Nanobody design against a CENP-V/GFA domain-containing protein

The starting design is a nanobody (VHH) that sits across strands and loops of a CENP-V/GFA domain-containing protein from Pseudomonadota.

Target sequence: MLYQGSCHCGAIAFEAEADAPITEVTSCNCSICRRKGSLLWFVPRAKLTLKTPESAMSTYTFRTHKIEHKFCATCGVSPLAFATAPDGTPMAAVNVRCLPDVELNGLKVNEFDGKSL

Starting nanobody: QVQLVESGGGLVQAGGSLRLSCAASGRTFRIMGMGWFRRAPGKEREFVATIELVQGLKFYTDSVKGRFTISRDHAKNTVSLQMNSLRPEDTAVYYCAAAHDIFQLLDDDDYAYWGQGTRVTVSA

Predicted complex (target, then binder):
Amino acid sequence: MLYQGSCHCGAIAFEAEADAPITEVTSCNCSICRRKGSLLWFVPRAKLTLKTPESAMSTYTFRTHKIEHKFCATCGVSPLAFATAPDGTPMAAVNVRCLPDVELNGLKVNEFDGKSL
Amino acid sequence: QVQLVESGGGLVQAGGSLRLSCAASGRTFRIMGMGWFRRAPGKEREFVATIELVQGLKFYTDSVKGRFTISRDHAKNTVSLQMNSLRPEDTAVYYCAAAHDIFQLLDDDDYAYWGQGTRVTVSA
């Protein structure tokens, strides 16, 4: 399945390919995730196609600086984070709140307690 | 605190198979992912395989792809590593590790919990 995604103002837009409908996501309560409220779904970068320039995304990193949290400087929405899997595969964490075709009320949300971070 | 206990190590001839298991116990936060790392004599610890426990995503180091399979048991908080077509260079102490948030899983230097290790020896 192909999902369309964007920040609120459209300055960041992308397509994400899923093998099946997105029904199960992750909610992390770590320091940044508890502030953003993101609902995360993970995909290889090869299945993510940016429709807007990568330079349109602002980047925030902290701690080890290995996770690039992408956000829109205009509207403040954070649709994506980029990382590298342990096997070297480029990965994206997709905030499914930014995917209009995902029915949020029907999702299974797996909550994690990240307060120790 | 979470404790990780590995099992299934031992001595095997090249071409043989072993199955490692890792059980998580104790005072636990929800574990988002579990993985296997190994340390060969005189070498630094290296990544072997990891499984993300919500979507079932699996990652393997190149040298084990097609030979090792990571899986989660239906029993909660248990992960296994099936090791087939073993080679002498697979000889190492194998450690189970666990991440309790998604970004620990993606940052291989930052796994929160580690087991004591189980020795695997592959003879020529």

All structures are predicted, and each mutation's effect is inferred from a model's assessment of the interface, with nothing measured. Residues are numbered sequentially along each chain, not by an antibody scheme.

In CDR1, R30 and M32 rest on target F112. In CDR2, Q55 hydrogen-bonds to the backbone of target F42, and F59 lies along target A85, D87 and M91. CDR3 sets I102 and L106 against target F42 and F103 among target C33, L40, I67 and H69, while its aspartates D107 to D110 form salt bridges with target K66 or R63.

Round 1. D101G removes a CDR3 side chain that lies against target C28. The ranking is essentially unchanged, and the starting sequence remains the working design. Glycine makes no lasting contact, which suggests that the aspartate contributes little in this setting.

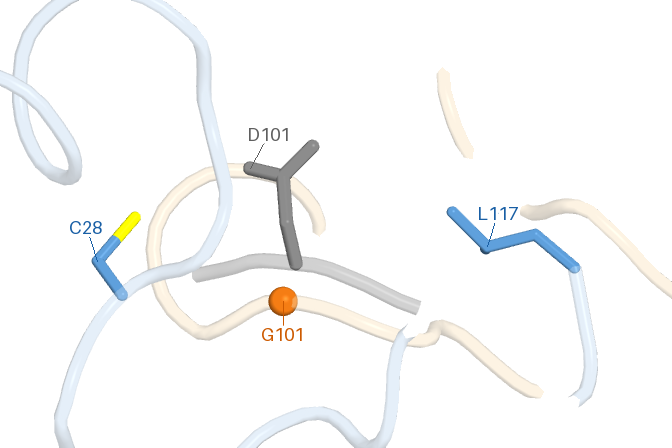
D101G near target C28 and L117, with the old side chain in gray, the new residue in orange and target residues in blue. Each close-up shows one of several predicted models, with close polar atoms joined by dashes; some don't hold up in repeat predictions, and the text doesn't count them.

Round 2. M32I puts a branched side chain in place of the CDR1 methionine touching target T26 and F112. Predicted affinity holds level, and M32 stays. Isoleucine keeps the contact with F112 but loses T26, apparently at little cost.

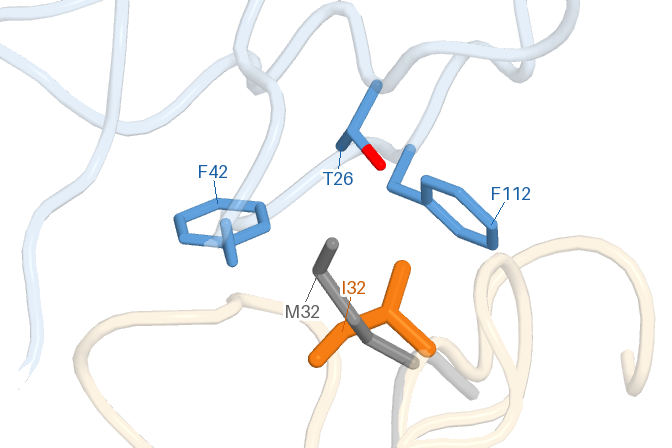
M32I with target T26, F42 and F112.

Round 3. L57D introduces a charge in CDR2, where leucine grazes target F42 and M91. The variant ranks far lower and is dropped. It can no longer be placed reliably on the target. A plausible cause is the cost of stripping water from a carboxylate beside nonpolar side chains.

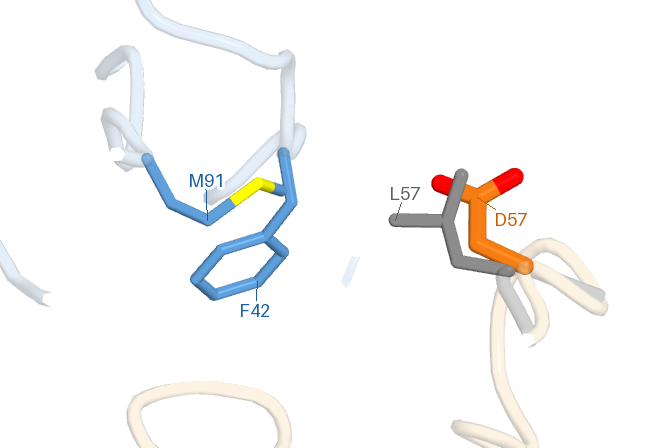
L57D laid onto the earlier design's pose, beside target F42 and M91.

Round 4. R30S shortens the CDR1 arginine that leans on target F112. The modelled interface is about as good as before, and the mutation is not kept. Serine only brushes F112, so neither arginine's reach nor its charge seems essential here.

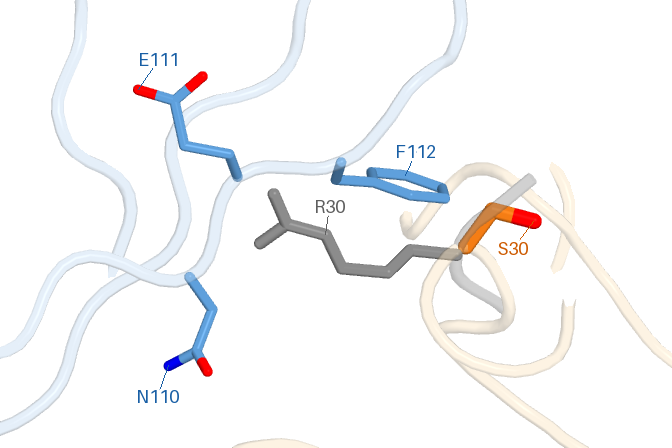
R30S alongside target N110, E111 and F112.

Round 5. F59Y adds a hydroxyl to the CDR2 ring that meets target A85, D87 and M91. Predicted affinity falls, so F59 is retained. Tyrosine still meets A85 and D87 but trades M91 for target P86. Accommodating the polar hydroxyl may draw the ring away from a useful hydrophobic partner.

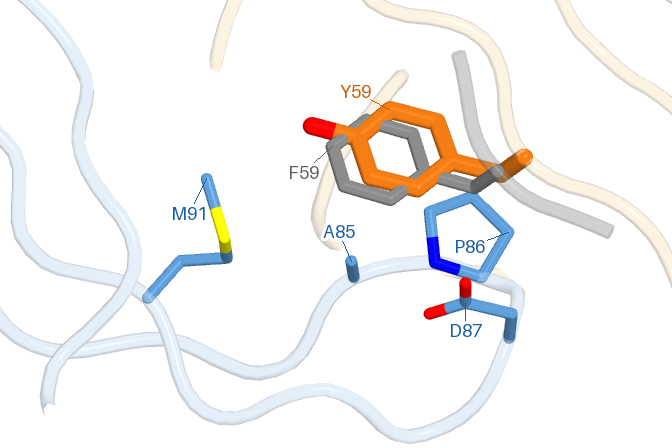
F59Y with target A85, P86, D87 and M91.

Round 6. I31L moves the branch point of a CDR1 residue at the fringe of target F112. The variant ranks alongside the working design and is set aside. Leucine has no consistent target contact, and binder H100 loses touch with target L117. Position 31 appears peripheral.

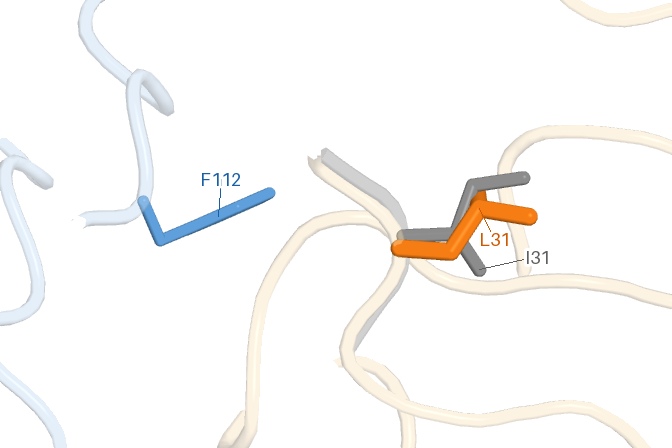
I31L next to target F112.

Round 7. M32V shortens the methionine resting on target T26 and F112. There is no clear change in predicted affinity, and M32 is again retained. Valine merely skims T26, while binder V54 picks up target V25. Together with round 2, this suggests that methionine offers little advantage over these branched aliphatic side chains.

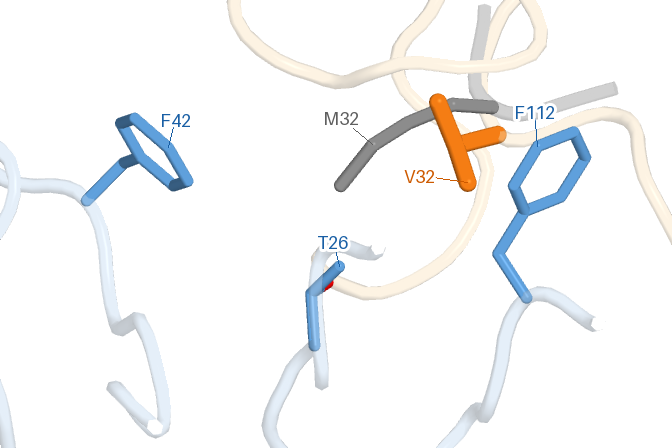
M32V with target T26, F42 and F112.

Round 8. Q55M replaces the CDR2 glutamine that contacts target W41 and F42 and hydrogen-bonds to the F42 backbone. The mutation is predicted to weaken binding greatly and is discarded. No dependable pose emerges. Methionine is similar in length but has no amide, pointing to the hydrogen bond as the likely loss.

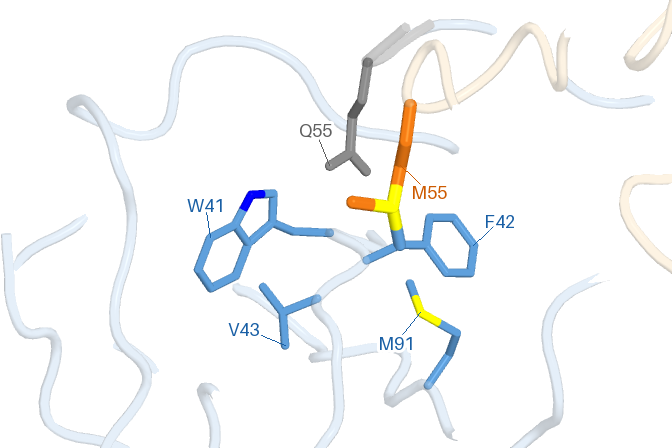
Q55M among target W41, F42, V43 and M91.

Round 9. Q55W puts a large aromatic ring in place of the same glutamine, beside target W41 and F42. The modelled interface deteriorates sharply, and Q55 stays. The nanobody's placement is again uncertain. Neither a flexible nor a bulky hydrophobe substitutes for glutamine, probably because the backbone of this target strand needs a precisely placed polar partner.

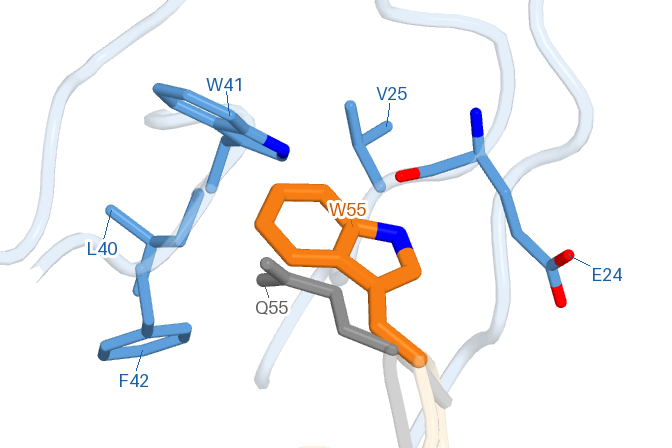
Q55W laid onto the earlier design's pose, with target E24, V25, L40, W41 and F42.

Round 10. D109E lengthens a CDR3 acid that forms a salt bridge with target K66. The ranking hardly moves, and the working design stands. Glutamate keeps the charge but has only a glancing contact with K66. This bridge may be dispensable because binder D107 and D108 also pair with that lysine.

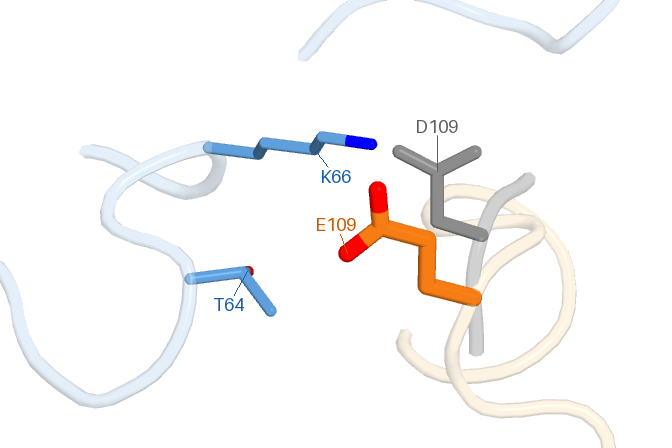
D109E near target T64 and K66.

Round 11. L57F and L106Y exchange two leucines for aromatics. In CDR2, L57 just reaches target F42 and M91, and in CDR3, L106 sits on target F42 and A83. Predicted affinity rises, and both mutations enter the working design. F57 now lies against target F42, P44 and M91, while Y106 keeps the leucine's partners and adds target A85 and M91. The rings probably cover this nonpolar surface more fully, although their separate contributions are unknown.

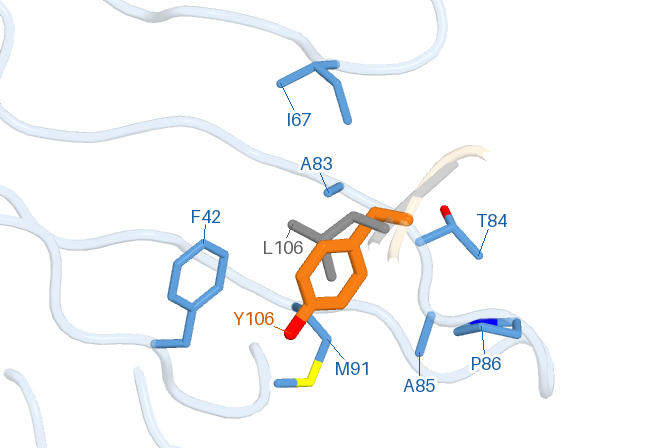
L106Y with target F42, A83, A85, M91 and nearby residues.

Round 12. D101K reverses a charge in CDR3, and F103V removes a nearby ring. In the working design, D101 touches target C28, C30 and L117, and F103 fills a pocket lined by target C33, L40, F42, I67, H69, A81 and A93. The pair ranks lower and is rejected. The nanobody shifts, leaving K101 against L117 and V103 out of the pocket, grazing target P86. Losing the buried ring is a likely cause, but the charge reversal may also matter.

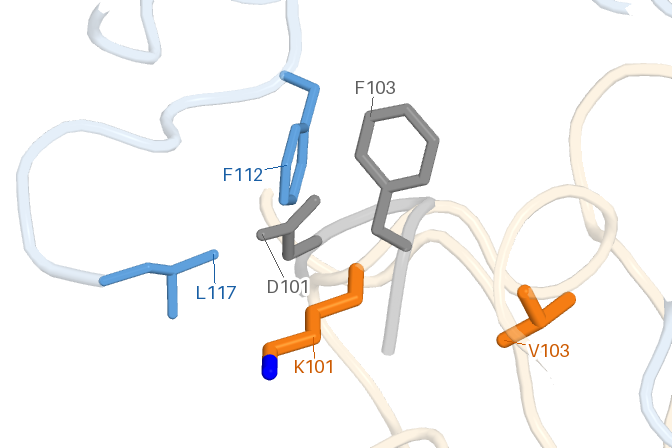
F103V and D101K with target F112 and L117, the old binder laid onto the new pose.

Round 13. F29S removes a CDR1 ring that has only marginal contact with target D113. Predicted binding is much the same, and F29 remains. Serine finds no steady partner, consistent with a position outside the core of the interface.

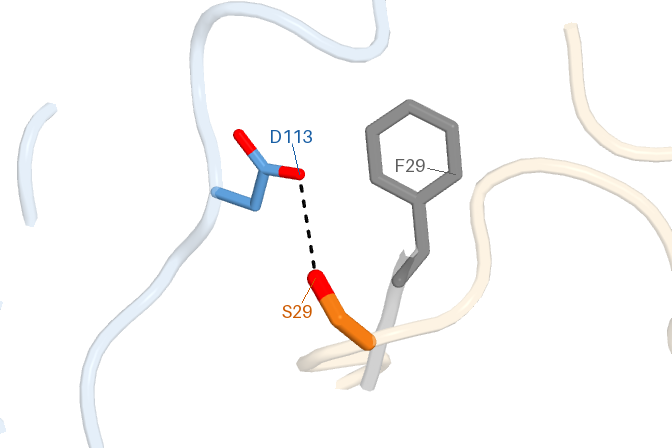
F29S near target D113.

Round 14. I102W enlarges the CDR3 residue lying on target T26, C28 and F42. The modelled interface improves, and the mutation is carried forward. Tryptophan reaches target C33, L40, F42, I67 and H69, while binder F103 gives up L40 and F42. The indole appears to take over the pocket from its neighbor, and its broad face may fill the space better.

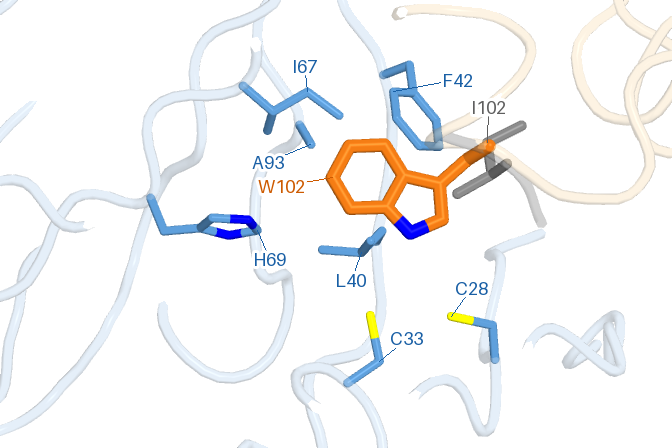
I102W among target C28, C33, L40, F42, I67, H69 and A93.

Round 15. M32F places a ring in CDR1, where methionine now touches target T26, F42 and F112. The change is predicted to strengthen binding and joins the working design. Phenylalanine has the same partners, so these alone do not explain the gain, though binder F103 also picks up target L117 and binder L105 meets target P86. A rigid ring may fit the target's aromatics better than an aliphatic chain does, with the caveat that isoleucine and valine were tried in an earlier background.

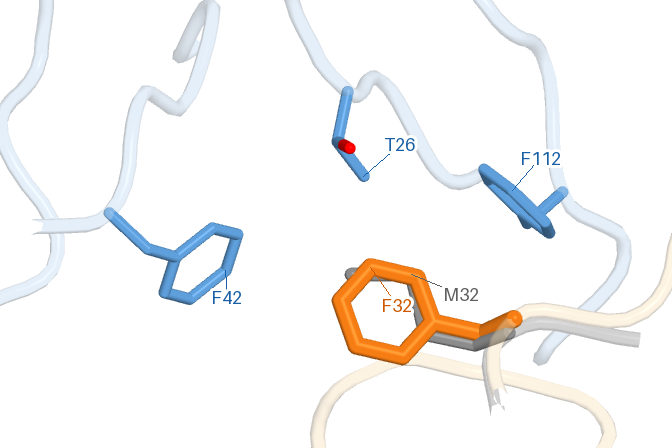
M32F with target T26, F42 and F112.

Round 16. Y106K substitutes a flexible, charged side chain for the CDR3 ring covering target F42, A83, A85 and M91. Predicted affinity is far lower, and Y106 is kept. The pose changes, with lysine lying against target P86 and binder R30 parting from target N110 and F112. The nonpolar patch probably cannot accommodate a charge, and the disturbance extends to CDR1.

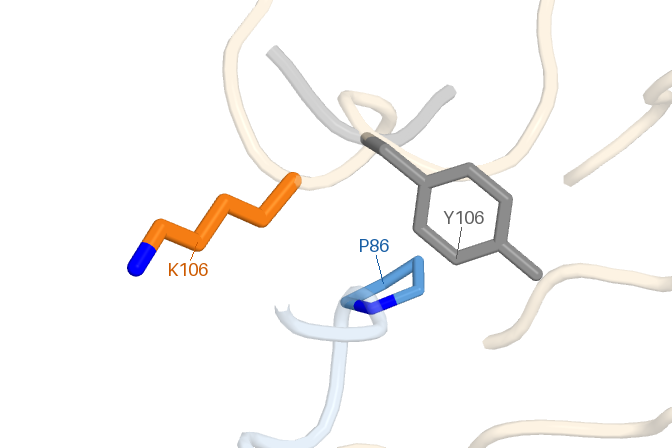
Y106K beside target P86, with the old binder laid onto the new pose.

Round 17. F32R and Y106R replace two rings with arginine. F32 contacts target T26, F42 and F112, and Y106 contacts target F42, A83, A85 and M91. This variant ranks far below the working design and is not adopted. In a shifted pose, R32 hydrogen-bonds to T26 and R106 to the backbone of target P86, but neither retains the contact with F42. The new bonds apparently cannot repay the lost hydrophobic packing. Round 16 suggests that a charge at 106 could suffice to explain the drop, leaving the effect of F32R unresolved.

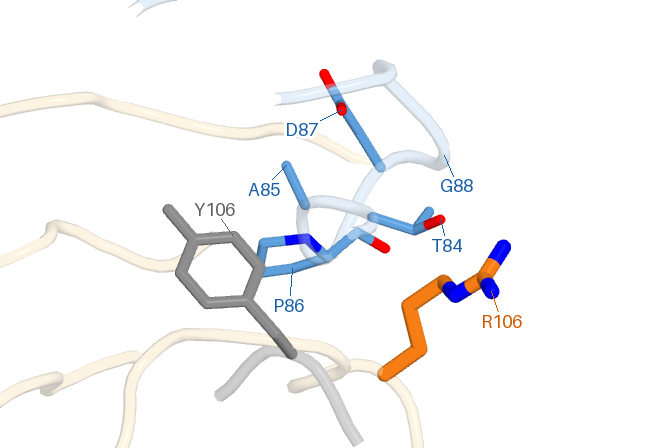
Y106R near target T84, A85, P86, D87 and G88, with the old binder laid onto the new pose.

Round 18. W102Y puts a smaller aromatic in place of the tryptophan lodged among target C28, C33, L40, F42, I67 and H69. The modelled interface deteriorates, so W102 stays. Tyrosine touches target T26, C28, L40 and F42, much as isoleucine did, and misses C33, I67 and H69. The size and shape of the indole seem to matter more than aromatic character alone.

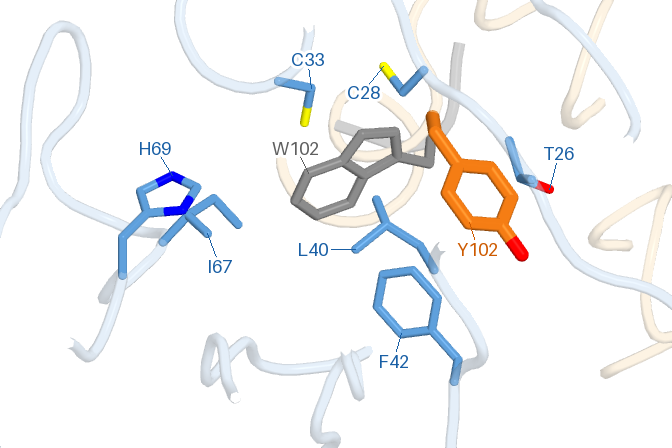
W102Y with target T26, C28, C33, L40, F42, I67 and H69.

The best design overall is the one from round 15, carrying M32F, L57F, I102W and L106Y. It ranks far higher than the start, and its interface is predicted with confidence.

Final nanobody: QVQLVESGGGLVQAGGSLRLSCAASGRTFRIFGMGWFRRAPGKEREFVATIELVQGFKFYTDSVKGRFTISRDHAKNTVSLQMNSLRPEDTAVYYCAAAHDWFQLYDDDDYAYWGQGTRVTVSA

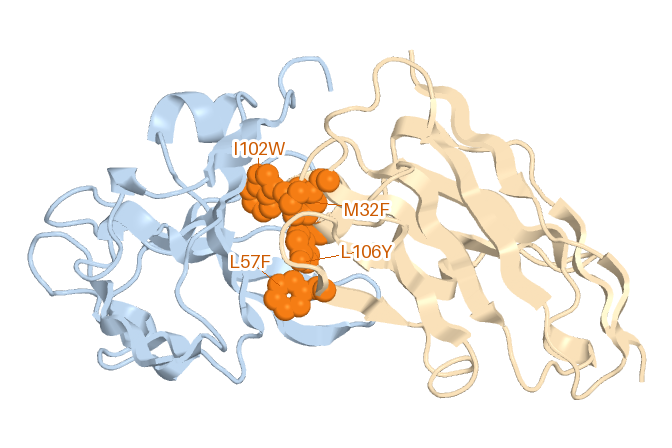
The whole final complex, with the target in pale blue, the binder in pale orange and side chains that differ from the start as orange spheres.

Against this target, the predictions favor a cluster of aromatic side chains around target F42. Binder W102 fills the adjoining pocket at target C33, L40, I67 and H69, and binder F32 spans target T26, F42 and F112. Binder F57 and Y106, introduced together, cover the surface around target M91, where phenylalanine is also preferred to tyrosine at binder position 59. Amid these rings, the predictions favor keeping Q55 and its hydrogen bond to the target's F42 backbone. Binder positions 29, 30, 31, 101 and 109 tolerate the single mutations tried, without gaining from them.

The changes to avoid, by the same predictions, are an acid at 57, a positive charge at 106, a hydrophobic replacement for Q55 and a smaller side chain in the pocket that W102 occupies.